# Mutating a nanobody against a Xanthomonas helix-turn-helix protein

The target was a helix-turn-helix domain-containing protein from Xanthomonas.

Target sequence, possibly a single domain: MTTIETTMYTLGQIARAVYPQGDIPNAILDTLLTRPAAGLGMLADAAPAHAMRRTPDKHGDYDKLVGSLPADLTNGPIPVTNQGPFWTGWYHYMTALDRSKKWGPEQLARAGTLLFGDRWQSDLARALGVDDRRVRQWLSGDRKPPAGVWADIAGLLRQRQQEGLALLREMDAAD

Starting nanobody sequence: DVQLVESGGGLVQPGGSLRLSCAASESSIAGEIMAWYRQGPGEQRELVAVIFSEREKFYADSVKGRFTISRDNAKNMVYLLMSNLRPEDTAVYYCNRPGGEPWGQGTQVTVSS

The predicted pose of the binder on its target:
């Protein structure tokens, strides 16, 4: 991975750390994508206000990420073709935060079984919009699910939880 | 190595609507970050919209509120619904993974009275 690819990936992580709800102003985002040094400056100006309002379960994530950037940070201009890693860092930040957890076949099978029961592979494949073979490959370890698949699985689990809580509230109210 | 083919462009009057399609083959796009780009006459290619999931999307300011990016993983498709089109939306539209190569041929959108 080139220095610019690593830089853009890290900037995506930093931006999402400052704006975990995804509410980054477009002016800051556009600057980060095209003019990294200037965009980082805009983030640094914004970070104290946002960090103070959000509970950072973050043991200094912002400081670690900024510290990993090159001392001679480029200010571009970054062409569209080199901006891709920013989006990878931005969207995967929340799913990649806990590198100590190994998201693999065991976690896939647990999630699938919780969501769909005994015959979860076909149902999960259908819910994710993938071929059954792809889920089998992930389960066997032959291929690694893309990070977005884990985001989709988390969404399915949250929906199931919310549906269960809603039903419980209805049952309680009938008293 | 995903193969991406854009379609759905055409000639449309200002205020009109079009839906662009991006058909993916050879590999599933499920869980991937996908994007639409455009390149107007004499201009550099620019980002239009990005999708990670239905709850995680981005739009350029120039199209926000008028364009909607979506995906259908079962059909291996990405879409761009364009509403209230303006002459400045005239461009060749491309889909790709961010940082992906090669680019497809794109689909021409022309907004003219």
């Amino acid at each position: 991975m080139t220095t610019i690819e690593t830089t853009m990936y890290t900037l995506g992580q930093i931006a999402r750390a400052v704006y975990p709800q995804g509410d980054i102003p477009n002016a800051i985002l556009d600057t980060l994508l095209t003019r990294p040094a200037a965009g980082l400056g805009m983030l640094a100006d914004a970070a104290p206000a946002h960090a103070m309002r959000r509970t950072p379960d973050k043991h200094g994530d912002y400081d670690k990420l900024v510290g990993s950037l090159p001392a001679d940070l480029t200010n571009g201009p970054i062409p569209v073709t080199n901006q891709g890693p920013f989006w990878t860092g931005w969207y995967h930040y929340m799913t990649a935060l806990d590198r100590s957890k190994k998201w693999g076949p065991e976690q896939l099978a647990r999630a699938g079984t919780l969501l769909f029961g005994d015959r979860w592979q076909s149902d999960l494949a259908r819910a994710l919009g993938v071929d059954d073979r792809r889920v089998r490959q992930w389960l066997s370890g032959d291929r690694k699910p893309p990070a977005g698949v884990w985001a989709d699985i988390a969404g399915l689990l949250r929906q199931r939880q919310q549906e269960g809580l809603a039903l419980l509230r209805e049952m309680d109210a009938a008293d | 190595d995903v193969q991406l083919v854009e379609s759905g462009g055409g000639l449309v009057q200002p205020g009109g609507s079009l839906r662009l399609s991006c058909a993916a083959s050879e590999s599933s796009i499920a869980g991937e970050i996908m994007a639409w780009y455009r390149q107007g006459p004499g201009e550099q290619r620019e980002l239009v919209a990005v999708i990670f999931s239905e709850r995680e999307k981005f739009y350029a300011d120039s199209v926000k509120g008028r364009f909607t990016i979506s995906r259908d993983n079962a059909k291996n498709m990405v879409y761009l619904l364009m509403s209230n089109l303006r002459p400045e939306d005239t461009a060749v539209y491309y889909c790709n993974r961010p940082g992906g190569e090669p680019w497809g041929q794109g689909t021409q959108v022309t907004v003219s009275s």

All structures and binding outcomes here were predicted by computer, and none was measured in an experiment.

Round 1. Two nanobody mutations, Ile33 to Val in CDR1 and Ser53 to Gly in CDR2, had a negative predicted effect. Ile33 had rested against the target's Trp87, Thr88 and Tyr91, while Ser53 only grazed its Asp152. Valine is one carbon smaller and may have covered that largely aromatic surface less well, but the variant could not be placed reliably, and neither mutation was tested alone.

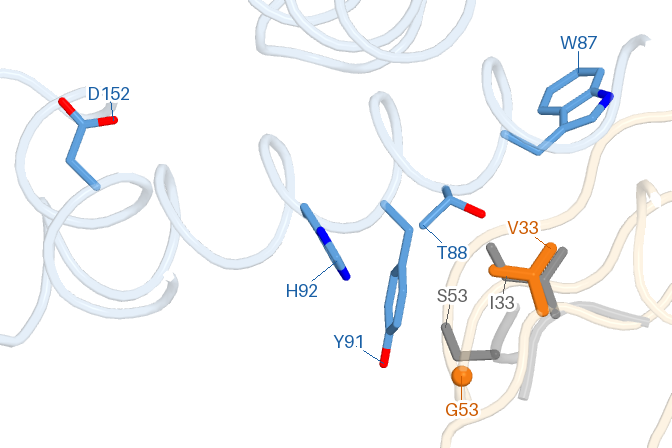
Ile33 to Val and Ser53 to Gly, with old side chains in gray, new ones in orange and target residues, including Trp87, Tyr91 and Asp152, in blue. Dashes in these pictures mark polar contacts in a single prediction; some don't hold up in repeat predictions, and the text doesn't count them.

Round 2. With Ser28 to Thr in CDR1, the nanobody was predicted to bind worse than the parent sequence, still the starting design. The serine had made only glancing contact with the target's Val130 and Arg134. No trustworthy pose emerged for the variant, and those faint contacts did not explain the loss.

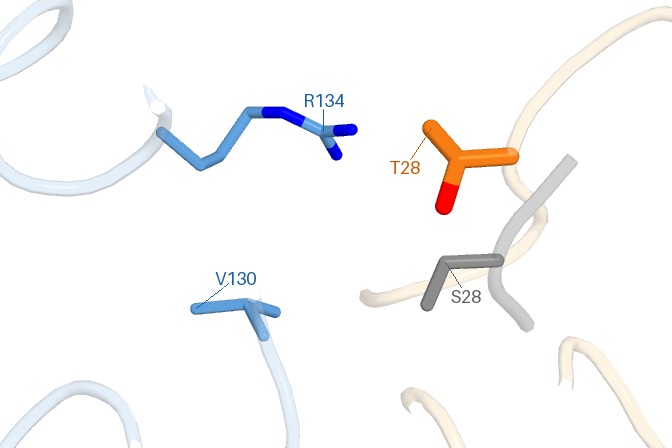
Ser28 to Thr near target residues Val130 and Arg134.

Round 3. Gly31 to Arg in CDR1, Phe52 to Arg in CDR2 and Gly99 to Ser in CDR3 together had a strongly negative predicted effect. Gly31 had shared a backbone hydrogen bond with the target's Gly148, Phe52 had lain against its Tyr91, Gly148 and Ala151, and Gly99 had brushed its Thr81 and Gly84. Two long, charged arginines plausibly fitted poorly on this uncharged surface, though there was no dependable pose to confirm it.

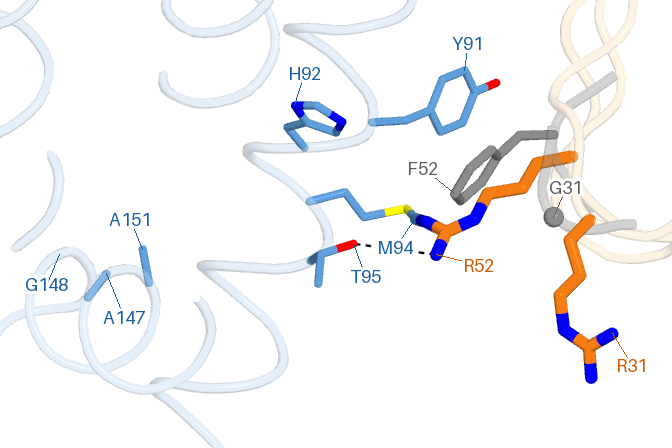
Phe52 to Arg and Gly31 to Arg, with target residues including Tyr91, Gly148 and Ala151.

Round 4. The CDR3 mutations Pro98 to Leu and Gly100 to Pro gave a design predicted to bind better, and it became the parent sequence. Leu98 met the target's Gly84 and Trp87, as the proline had, while position 100 made no lasting contact before or after. Nanobody Phe52 traded the target's Gly148 and Ala151 for Trp87, which nanobody Val50 stopped touching. Leucine may have better filled the space beside the target's glycine, and Pro100 may have stiffened the loop, but their contributions were not separated.

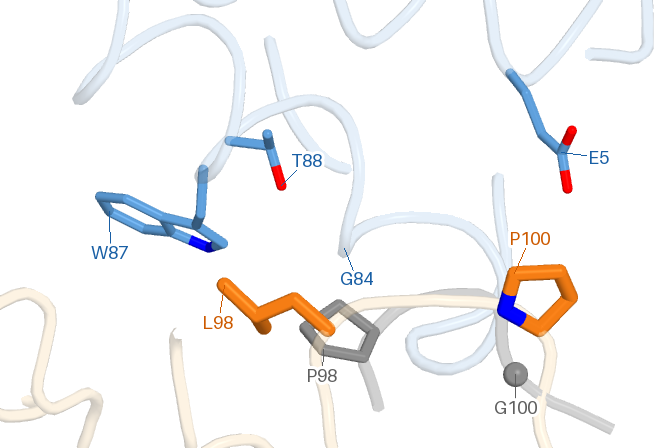
Pro98 to Leu and Gly100 to Pro, with target residues Glu5, Gly84, Trp87 and Thr88.

Round 5. Ile33 to Pro in CDR1 came with Phe52 to Pro and Phe58 to Leu in CDR2, and the variant was predicted to bind far worse. In the parent sequence, Ile33 had covered the target's Thr88 and Tyr91, Phe52 its Trp87, Trp90 and Tyr91, and Phe58 its Leu29 and Trp87. With so much of the hydrophobic face altered and the new pose uncertain, this round alone could not assign blame.

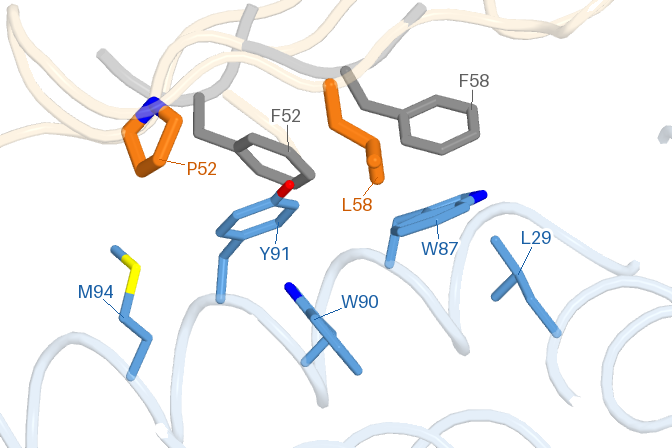
Phe52 to Pro and Phe58 to Leu, with target residues including Leu29, Trp87 and Tyr91.

Round 6. For Phe52 to Pro, Lys57 to Ile and Phe58 to Leu, all in CDR2, the predicted effect was positive, and all three joined the parent sequence. Pro52 kept only the target's Tyr91 and Leu58 only its Trp87, while Ile57 grazed Tyr91 where lysine had made no steady contact. The nanobody shifted, bringing its Val50 onto Tyr91 and breaking the hydrogen bond from its Asp61 to target Asn26. Its Glu54 and Arg55 also approached like charges on the target, Asp98 and Arg16 respectively. The smaller side chains may have let CDR2 settle against the helix well enough to outweigh those costs.

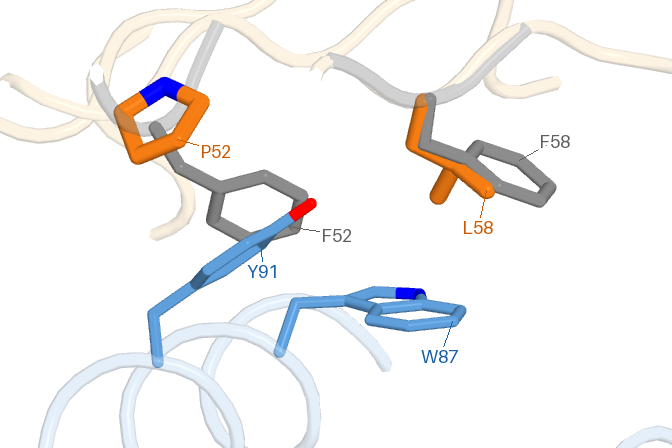
Phe52 to Pro and Phe58 to Leu beside target Trp87 and Tyr91, with the old nanobody laid onto the new pose.

Round 7. Combining Ile33 to Gln, Ile57 to Phe and Leu58 to Gln left the nanobody predicted to bind much worse, with no reliable placement. Ile33 had sat on the target's Thr88 and Tyr91 and Leu58 on its Trp87, while Ile57 had only skimmed Tyr91. Polar amides probably made poor substitutes for hydrocarbon against these rings, although the bulkier Phe57 could also have contributed.

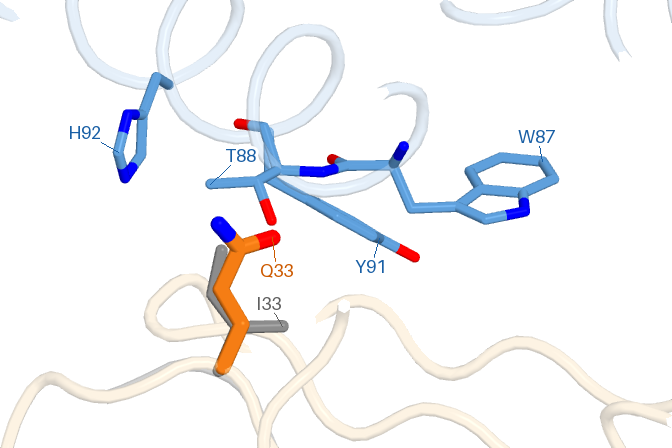
Ile33 to Gln near target Trp87, Thr88, Tyr91 and His92, with the variant laid onto the earlier design's pose.

Round 8. On its own, Ile33 to Pro had a strongly negative predicted effect. It removed the side chain that had met the target's Thr88 and Tyr91, and no convincing pose remained. Proline has less reach, lacks a backbone NH and restricts the chain, so it may have disturbed both the packing and the shape of CDR1. That made it the likely culprit in round 5.

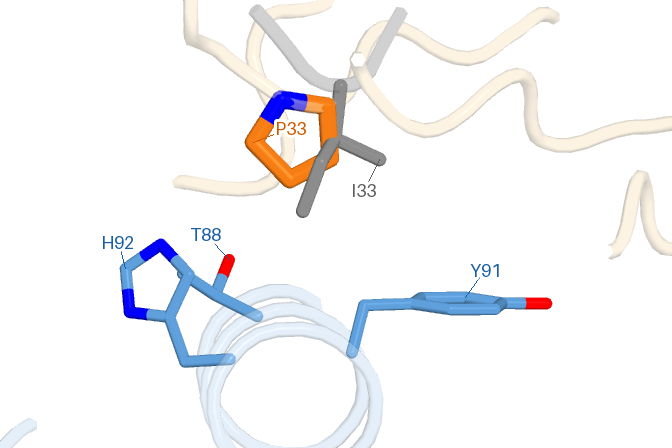
Ile33 to Pro beside target residues Thr88, Tyr91 and His92.

Round 9. A variant carrying Pro52 to Leu and Leu58 to Val in CDR2 was predicted to bind far worse. Pro52 had leaned on the target's Tyr91 and Leu58 on its Trp87, but the new contacts could not be established. Both replacements were hydrophobic, which suggested that shape mattered: leucine may have loosened or crowded the loop, or valine may have fallen short of the tryptophan.

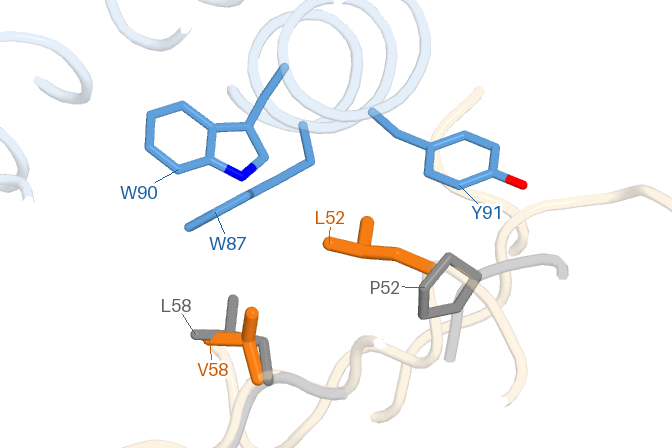
Pro52 to Leu and Leu58 to Val, with target residues Trp87, Trp90 and Tyr91.

Round 10. Pro52 to Phe and Leu58 to Phe restored the original CDR2 rings, and the predicted effect was negative. Phe52 reached the target's Trp87 as well as Tyr91, and Phe58 its Leu29 as well as Trp87. The pose moved, bringing nanobody Arg45 onto target Val80 and separating the like charges, but pulling nanobody Val50 off Tyr91. The added contacts apparently did not make up for the altered seating. Since Ile57 stayed, this supported a role for the smaller pair in round 6.

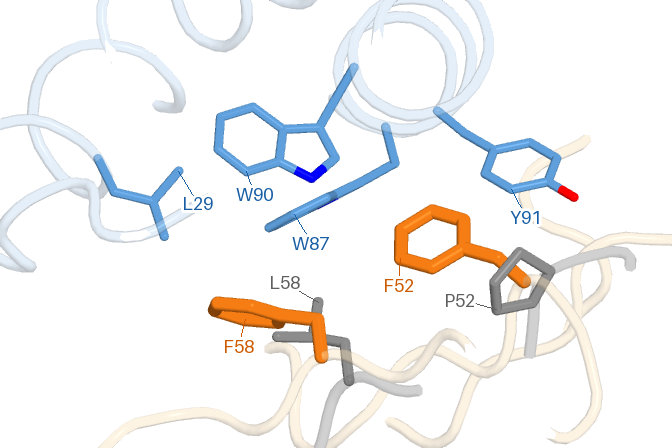
Pro52 to Phe and Leu58 to Phe, with target residues Leu29, Trp87, Trp90 and Tyr91.

Round 11. The predicted effect of Arg55 to Gly in CDR2 with Leu98 to Phe in CDR3 was strongly negative. Despite lying near the target's Arg16, Arg55 had formed a salt bridge with its Asp98 and touched its Met94, contacts that glycine has no side chain to make. Phenylalanine may also have been too bulky for the leucine's place beside target Gly84 and Trp87. Without a credible pose, both explanations stayed open.

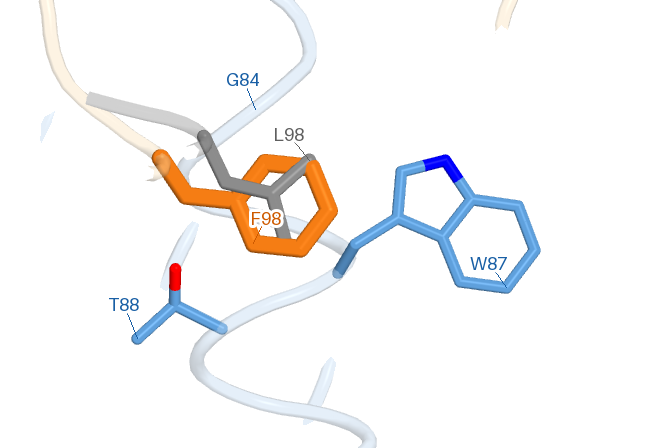
Leu98 to Phe beside target residues Gly84, Trp87 and Thr88.

Round 12. After Ile33 to Val, Arg55 to Gly and Pro100 to Asp, one in each CDR, the nanobody was predicted to bind worse. Val33 held the target's Tyr91 but lost Thr88, Gly55 gave up its Met94 and Asp98, and Asp100 lost the proline's contact with target Glu5, whose charge might have repelled it. The pose shifted, and nanobody Tyr37 and Glu56 left target Val80 and Met94 respectively. New contacts, including a hydrogen bond from nanobody Asp1 to target Gln161, seemingly could not compensate.

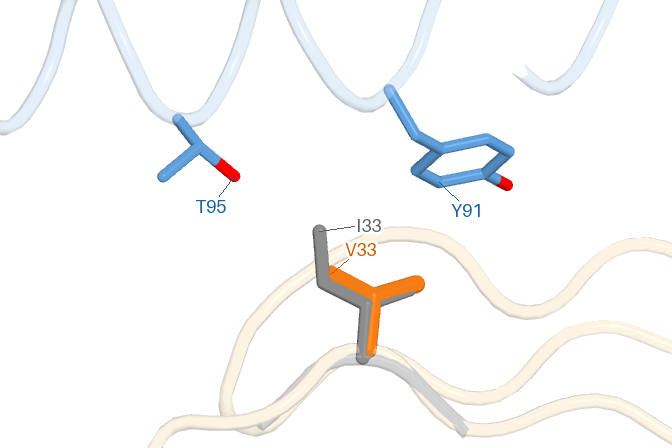
Ile33 to Val near target Tyr91 and Thr95, with the old nanobody laid onto the new pose.

Round 13. Val50 to Phe in CDR2, with Leu98 to Val and Pro100 to Tyr in CDR3, had a large negative predicted effect. Val50 had contacted the target's Tyr91, Leu98 its Gly84 and Trp87, and Pro100 its Glu5. The two new rings may have crowded the interface while the shorter valine left a gap, but the variant's position was too uncertain to tell.

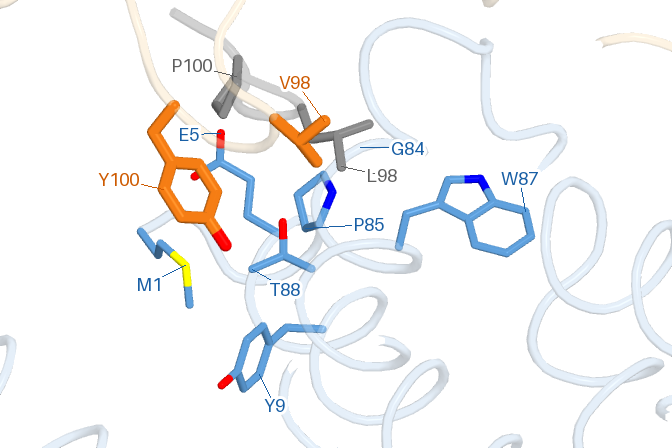
Leu98 to Val and Pro100 to Tyr, with target residues including Glu5, Gly84 and Trp87.

Round 14. With the single CDR3 mutation Gly99 to Ser, the nanobody was predicted to bind better, and the serine was carried forward. Glycine had made no steady contact, whereas Ser99 lightly touched the target's Thr81, and neighboring Pro100 gained a contact with target Asn82. Serine is less flexible than glycine and may have steadied the loop. Its presence in round 3 pointed to the arginines as the problem there, although CDR3 had changed since.

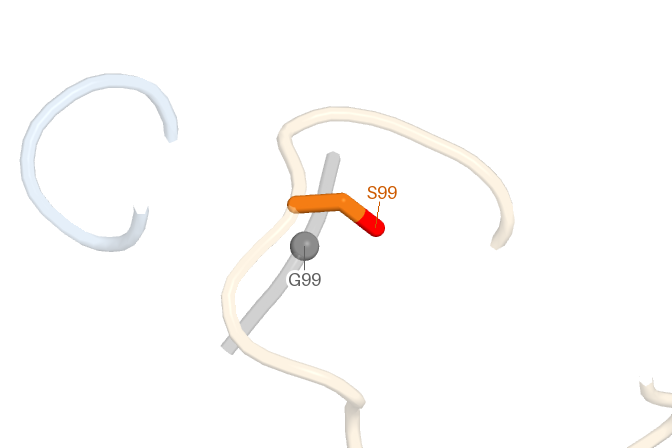
Gly99 to Ser, with no target residue near enough to be drawn.

Round 15. Glu56 to Arg reversed a charge in CDR2, and the predicted effect was strongly negative. The glutamate had made a salt bridge with the target's Arg16, rested against its Met94 and formed a backbone hydrogen bond to its Tyr91. Arginine kept only the hydrogen bond. Losing the salt bridge and packing was the likeliest cause, even though nanobody Glu54 no longer sat near the like charge of target Asp98.

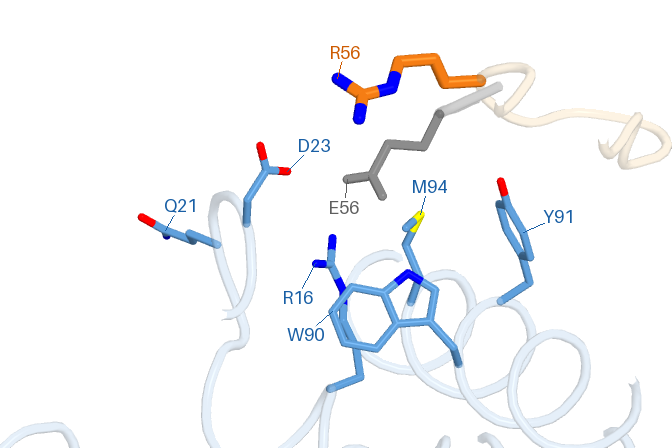
Glu56 to Arg, with target residues including Arg16, Tyr91 and Met94.

Round 16. Ile57 to Lys, Leu58 to Phe and Leu98 to Pro restored three starting residues, giving a nanobody predicted to bind far worse than the parent sequence. Lys57 lost the light touch on target Tyr91, and Pro98 kept target Gly84 but not Trp87. In a shifted pose, Phe58 regained the target's Leu29, Val50 its Trp87 and Asp61 the hydrogen bond to its Asn26. However, Glu56 lost its backbone bond to target Tyr91, and Pro100 left target Glu5. As in round 10, recovering old contacts seemed to be worth less than keeping the newer seating.

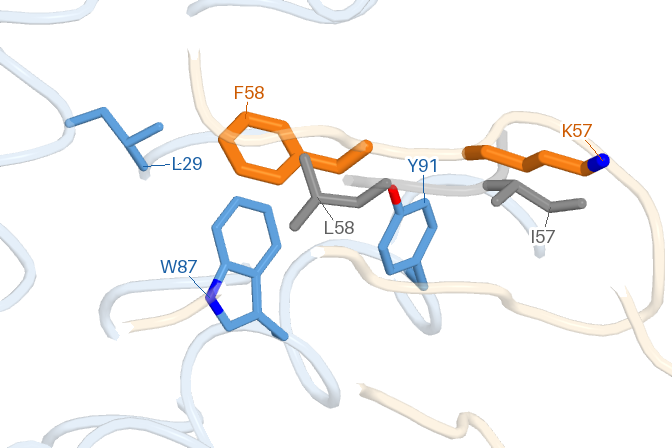
Leu58 to Phe and Ile57 to Lys, with target residues Leu29, Trp87 and Tyr91.

The best design came from round 14. It carried Phe52 to Pro, Lys57 to Ile, Phe58 to Leu, Pro98 to Leu, Gly99 to Ser and Gly100 to Pro. It was predicted to bind far better than the starting nanobody, with a confidently modelled interface.

Final sequence: DVQLVESGGGLVQPGGSLRLSCAASESSIAGEIMAWYRQGPGEQRELVAVIPSEREILYADSVKGRFTISRDNAKNMVYLLMSNLRPEDTAVYYCNRLSPEPWGQGTQVTVSS

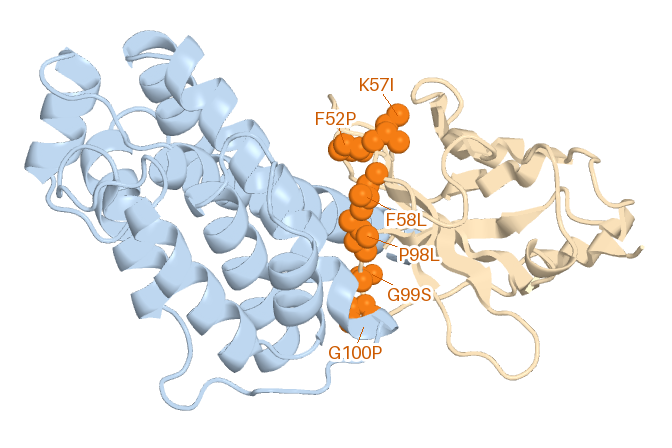
The whole final complex, with the target in pale blue, the nanobody in pale orange and side chains that differ from the start as orange spheres.

The predictions favored a closely fitted hydrophobic face over the target's helical Trp87 and Tyr91. Nanobody Ile33, Val50 and Pro52 gathered around the tyrosine, while Leu47, Leu58 and Leu98 met the tryptophan. Framework residues Tyr37 and Trp103 extended the patch to target Val80 and Thr81. Moderate size suited the loops: Pro52 with Leu58 did better than two phenylalanines, and every variant that replaced Ile33 or Leu98 did worse, though most carried other mutations too.

Around that patch, the predictions favored an acidic side chain at nanobody position 56, facing target Arg16, and serine at 99 between Leu98 and Pro100. Nanobody Arg55, paired with target Asp98, also looked worth keeping, although it was never changed alone. The clearest things to avoid were proline at 33 and arginine at 56, with a smaller penalty for threonine at 28. Less directly, the combined mutations argued against polar side chains or added bulk at the nanobody positions covering the target's two aromatic rings.